# An antibody Fv at the surface of an antitoxin

The starting design is an antibody Fv modelled against an antitoxin, with its heavy chain spread across helices and loops and its light chain at one edge of the site.

Target: MEKPEVLWTRIEVNPRIMLGKPVIRGTRIPVELILRKLSEGATEEMLLEAYPHLTREDIRAALAFAAALLANEESLTL

Starting design: VH: QVQLQESGPGLVKPSETLSVTCTVSGGSISSHDDDWGWIRQPPGKGLEWIGSILFGRDILYNPSLKSRVTISVDTSKNQFSLKLSSVTAADTAVYYCARTAMVLVESGGRSSLEKTAHWGQGTLVTVSS VL: DIQMTQSPSTLSASVGDSVTITCRASQSINRVLAWYQQKPGKAPKLLIYKASKLASGVPSRFSGSGSGTEFTLTISSLQPDDFATYYCQQDWDTPYTFGQGTKLEIK

This is the structural model for those sequences.
Amino acid sequence: MEKPEVLWTRIEVNPRIMLGKPVIRGTRIPVELILRKLSEGATEEMLLEAYPHLTREDIRAALAFAAALLANEESLTL
Amino acid sequence: QVQLQESGPGLVKPSETLSVTCTVSGGSISSHDDDWGWIRQPPGKGLEWIGSILFGRDILYNPSLKSRVTISVDTSKNQFSLKLSSVTAADTAVYYCARTAMVLVESGGRSSLEKTAHWGQGTLVTVSS
Amino acid sequence: DIQMTQSPSTLSASVGDSVTITCRASQSINRVLAWYQQKPGKAPKLLIYKASKLASGVPSRFSGSGSGTEFTLTISSLQPDDFATYYCQQDWDTPYTFGQGTKLEIK
């Protein structure tokens, strides 16, 4: 398993792609799509099957990116 | 149960702008999981992709049409529209809107992401004086 | 742009025959190829996605195979309803492109 900081090199924020939303580098696949499919019950293997541009490391990078964002959140009101 | 229906004028004069609107029901045009596209077919000929809204955000166009084409979204009416400027007789075609998505399907204790595709019935737009 | 070339352009066959239609991509599209069926006056209908996966409600006499640049659609035991035009389409990379079509006619 790659270290978190190496996984983040797989994430790209580019204003010309998805209006600057985080995507998997080299694709237009948004990080939020990966997270949403996982939250709906898709497995890592299902995502790899459904989106052939993705690697397993890309899926893990999406998760690491989200975890880092939450770790920097100062408050969360539910 | 997603359904799509194209509407617009059937006749457009040369050099004017062709406009077709796709009305979506049974789903939301704001969905970030879906692709929403425009495809056309000249009478008796093959299919040509015009452009798509990918994942509800990114609008991409066929480079062959990019200088003349605009796709827009009206979320309040659950519609997306195609405008093609400076039309000629070569732009006469049936214009289709379509939705594709990868949908989680559970059957027999197993899950998979399956592709679904929904096309409108198409609307013929004729470019003629 | 990735060009998709279908062969043959027209195919004549009888009910009960098995036929194969081929589609070639000008560069690798992995397995990201769809097959559509279209009847006159109707919108295309998805038959196969990701080269070999049957879409919901499609009879098992339709099958697809291939990866990279070479793909096939096979229709076994042709039924009268199968006489139509078939298109392959790649959505691996933009612009998305279709083959020129194969018209399957009754002999």

Binder residues carry H: or L: for the heavy or light chain, numbered sequentially along each; target residues have no prefix. CDR-H1 faces E32, R36 and K37, CDR-H2 meets M18 and R28, and CDR-H3 covers M46 and A50. The light chain lies along E49, P52 and H53. All structures and binding outcomes here come from computation, not measurement.

## The centre of the site and its flanks

The first trial changes M to E at position H:102, where methionine rests against A50 and Y51 and hydrogen-bonds to K37 through its backbone. The design is predicted to bind worse, and the edit is dropped. The pose shifts, with glutamate forming a salt bridge to R28, probably because a charge suits the original nonpolar contact poorly.

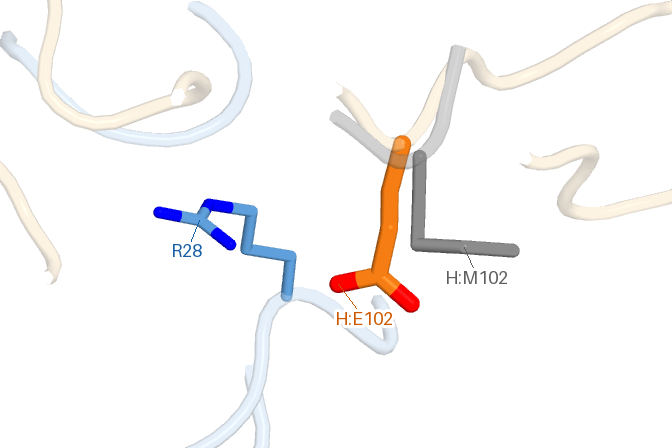
M to E at position H:102 near R28, with the old binder laid onto the new pose, the old side chain gray, the new one orange and target residues blue. Each close-up shows one of several predicted models, with close polar atoms joined by dashes; the text follows the consensus of the predictions, so the two can differ.

The next edit is R to Y at position L:31, replacing a salt bridge partner of E49. It is predicted to be tolerated but brings no gain and is not kept. Tyrosine hydrogen-bonds to the E49 backbone and touches P52, which may offset the lost charge pair.

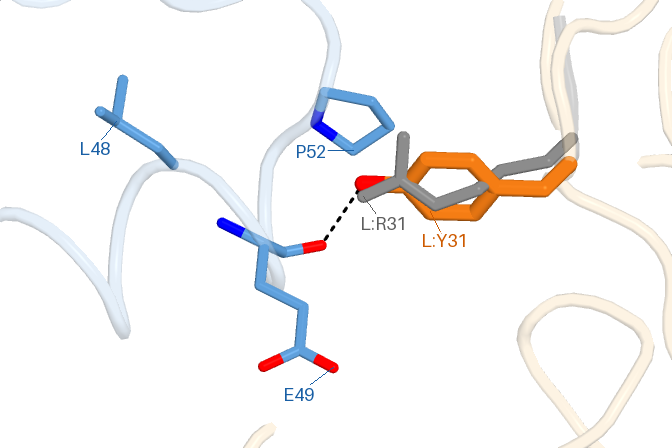
R to Y at position L:31, with L48, E49 and P52.

Aspartate in CDR-H2 pairs with R28, touches M18 and hydrogen-bonds to its backbone. With D to W at position H:58, predicted affinity decreases, so aspartate stays. Tryptophan keeps the hydrogen bond and reaches K21, V23 and P30, but the salt bridge disappears and H:F55 and H:R57 lose contact with M18. The added surface apparently cannot repay those losses.

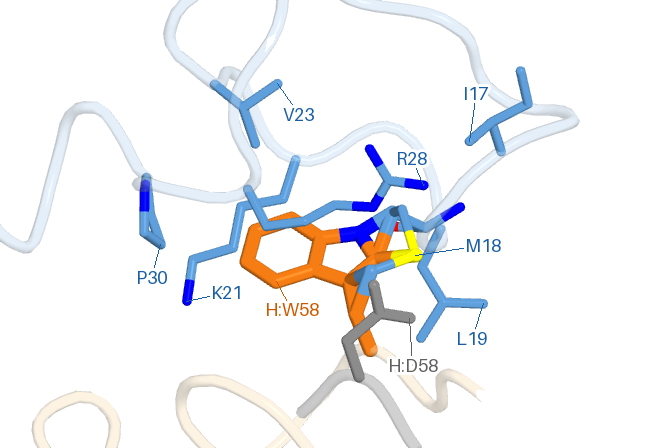
D to W at position H:58, with M18, K21, V23, R28 and P30.

M to W at position H:102 revisits the methionine beside A50 and Y51. Predicted affinity is essentially unchanged, and methionine is retained. Tryptophan preserves both contacts and the backbone bond to K37, suggesting that nonpolar character matters more here than exact shape.

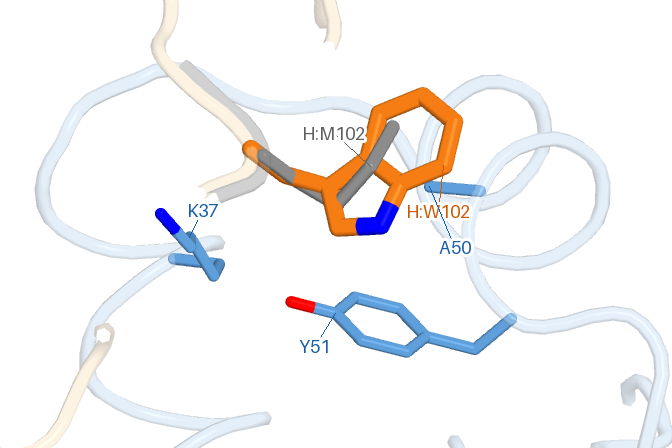
M to W at position H:102, with K37, A50 and Y51.

## CDR-H3 around M46

A serine lying against M46 is replaced by the edit S to K at position H:111. This is predicted to be advantageous and gives the best design so far. Lysine only grazes G41 and M46, while H:L104 gains contact with E40 and A42. Those gains also accompany the neutral tyrosine edit at L:31, so the contacts do not readily explain the improvement.

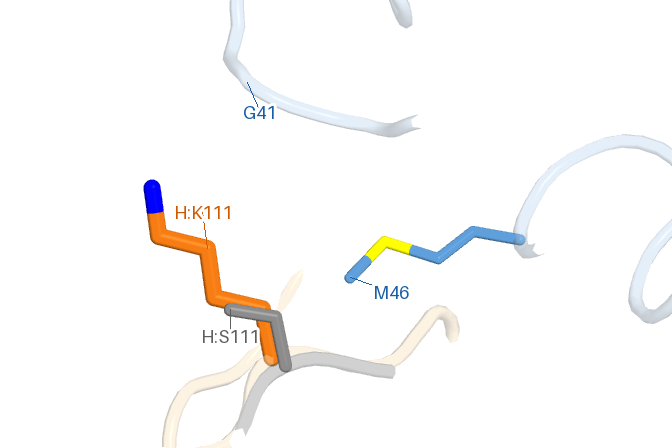
S to K at position H:111, with G41 and M46.

One trial combines D to N at position H:33 with L to N at position H:113. The aspartate forms salt bridges with R36 and K37, and the leucine nestles against M46, L47 and A50. The result is expected to be a much weaker binder and is discarded. H:N33 merely touches K37, H:N113 hydrogen-bonds to E49 and the M46 backbone, and H:R57 loses its salt bridge to E32. Lost charge pairing, lost hydrophobic contact or both could be responsible.

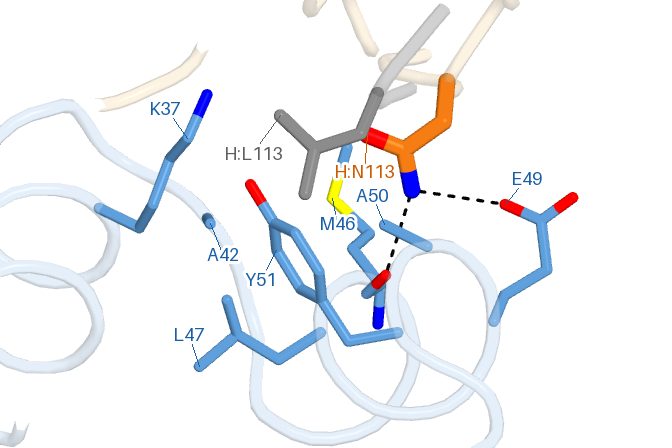
L to N at position H:113, with M46, L47, E49 and A50.

K to Y at position H:111 replaces the lysine that brushes G41 and M46. Predicted affinity decreases sharply, so lysine remains. Tyrosine leans on M46, and L:K50 loses contact with A50. A rigid ring may fit less well than a small or flexible side chain, though the contacts hardly account for so large a drop.

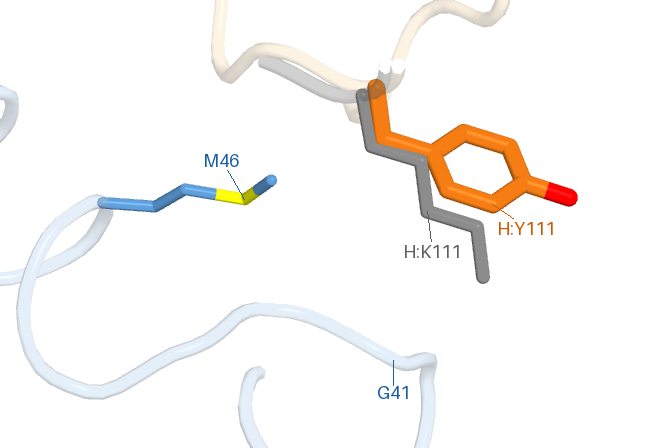
K to Y at position H:111, with G41 and M46.

## The patches at P52 and R28

Valine in CDR-L1 touches P52. After V to W at position L:32, the design is predicted to bind about as well as the best design so far, and the edit is set aside. Tryptophan spreads from E49 to P52, while L:K50 loses contact with A50. There seems to be room for bulk but little reward for it.

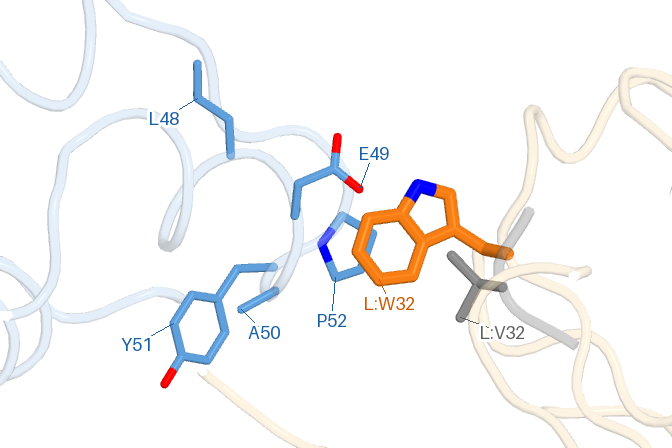
V to W at position L:32, with E49, A50, Y51 and P52.

D to F at position H:58 comes with S to H at position H:112. The aspartate holds R28 and the M18 backbone; the serine scarcely reaches M46. Together the edits are predicted to be strongly damaging, and neither is kept. Phenylalanine touches I17, M18 and R28 without the salt bridge or hydrogen bond, while histidine stays peripheral. The earlier tryptophan result casts suspicion on losing aspartate, although this trial cannot separate the edits.

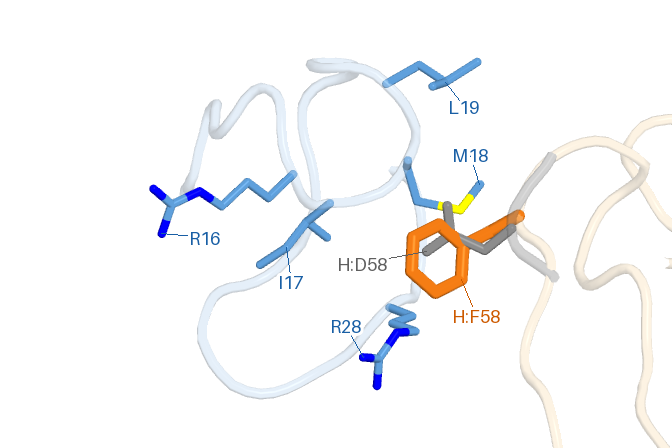
D to F at position H:58, with I17, M18 and R28.

A light-chain trial pairs K to R at position L:53, where lysine forms a salt bridge with E49, and W to F at position L:92, where tryptophan covers P52 and H53. This design is predicted to bind worse and is not carried forward. Arginine keeps the salt bridge, and phenylalanine keeps its contact and backbone bond with H53 but leaves P52. The smaller ring is a plausible, unproven cause.

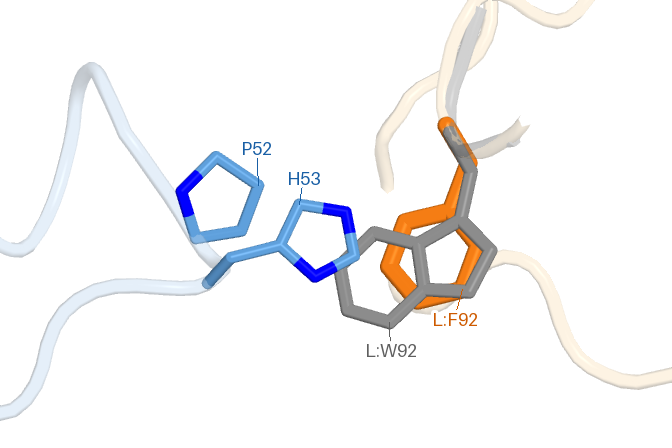
W to F at position L:92, with P52 and H53.

## The heavy chain from M18 to A42

L to V at position H:104 shortens a side chain lying over E40, G41 and A42. The edit is predicted to be tolerated, without benefit, so leucine stays. Valine reaches only E40, but H:K111 settles against G41 and H:L113 against K37, perhaps compensating.

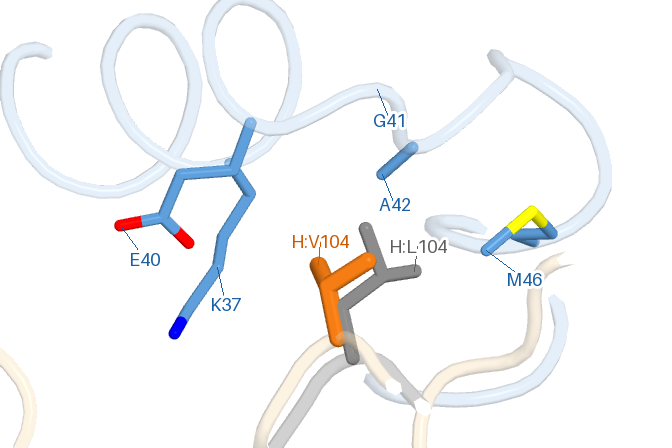
L to V at position H:104, with E40, G41 and A42.

D to R at position H:33 reverses the charge facing R36 and K37, while S to T at position H:112 alters a marginal neighbour of M46. Predicted affinity decreases greatly, and both edits are dropped. Arginine pairs with E32 but sits near the like-charged R36, and the hydrogen bonds from H:H32 to E32 and from H:D58 to M18 vanish. Threonine remains marginal, so charge reversal is the likelier cause, though it is not tested alone.

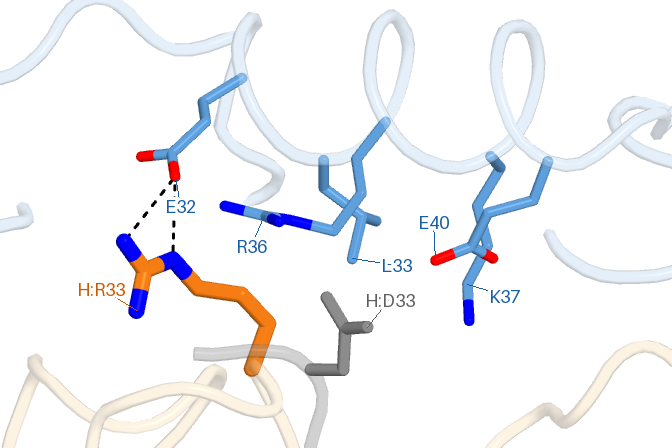
D to R at position H:33, with E32, R36, K37 and E40.

Another trial makes F to W at position H:55, which contacts M18, P30 and L33, and S to F at position H:112, at the fringe of M46. The pair is predicted to be tolerated, leaving the best design so far unchanged. Tryptophan adds I29, the new phenylalanine hardly meets M46, and H:D33 loses its salt bridge to K37. These changes may balance or simply matter little.

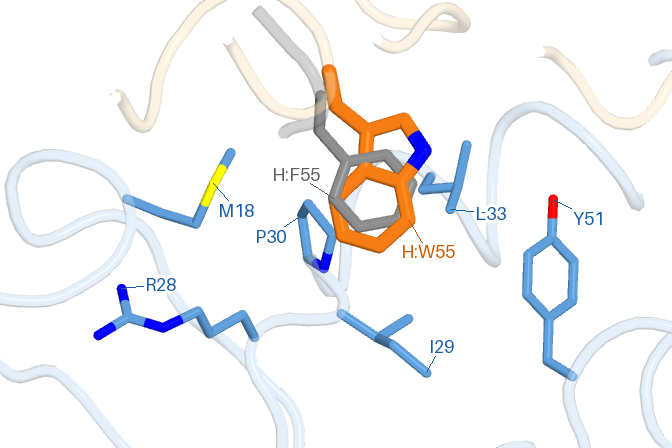
F to W at position H:55, with M18, I29, P30 and L33.

## CDR-L2 and CDR-H2

K to R at position L:50 replaces a lysine that touches E49 and A50 and hydrogen-bonds to the E49 backbone. The design is expected to be a stronger binder and becomes the best design so far. Arginine bonds to the A50 backbone and contacts P52, while L:R31 gains a bond to the L48 backbone. Its longer reach and broad guanidinium group probably suit the backbone carbonyls around the end of this helix.

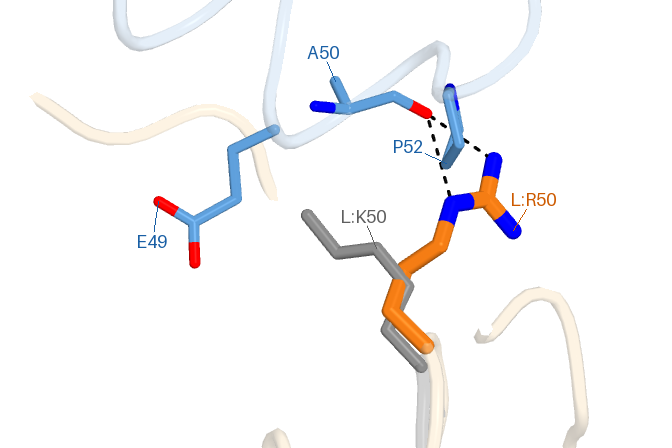
K to R at position L:50, with E49, A50 and P52.

F to L at position H:55, against M18, P30 and L33, is combined with L to Q at position H:60, against R28. Predicted affinity increases, and both edits are kept. H:L55 retains M18 and P30, and H:Q60 adds a hydrogen bond to R28. Elsewhere, H:H32 gains a backbone bond to R36 and L:N30 reaches P52. An amide plausibly suits arginine better than leucine does, but neither edit can be credited alone.

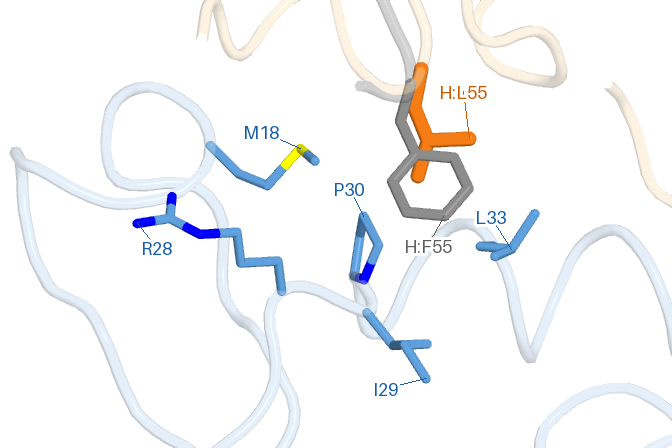
F to L at position H:55, with M18, P30 and L33.

## What the target asks of a binder

The overall best design carries H:L55, H:Q60, H:K111 and L:R50. It is predicted to bind far better than the start, with a confidently modelled interface.

Final design: VH: QVQLQESGPGLVKPSETLSVTCTVSGGSISSHDDDWGWIRQPPGKGLEWIGSILLGRDIQYNPSLKSRVTISVDTSKNQFSLKLSSVTAADTAVYYCARTAMVLVESGGRKSLEKTAHWGQGTLVTVSS VL: DIQMTQSPSTLSASVGDSVTITCRASQSINRVLAWYQQKPGKAPKLLIYRASKLASGVPSRFSGSGSGTEFTLTISSLQPDDFATYYCQQDWDTPYTFGQGTKLEIK

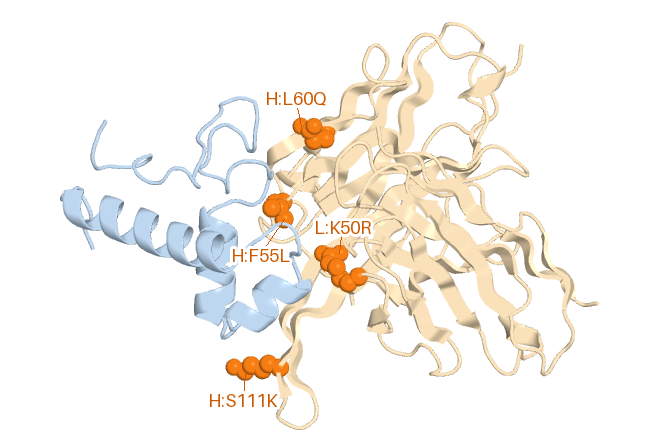
The whole final complex, with the target pale blue, the binder pale orange and side chains that differ from the start as orange spheres.

The predictions favor aspartate at H:58 facing R28, a nonpolar residue at H:102 against A50 and Y51, lysine at H:111, and arginine at L:50 beside the A50 backbone. On evidence from paired edits, they also favor aspartate at H:33 facing R36, leucine at H:113 over M46 and L47, tryptophan at L:92 across P52 and H53, and leucine at H:55 together with glutamine at H:60.

L:31, L:32 and H:104 appear more forgiving. The predictions argue against glutamate at H:102, aromatic rings at H:58, tyrosine at H:111 and, less certainly, losing the negative charge at H:33. Extra bulk brings no predicted gain by itself; matching the local charge and hydrogen bonding while preserving the nonpolar contacts appears to matter more.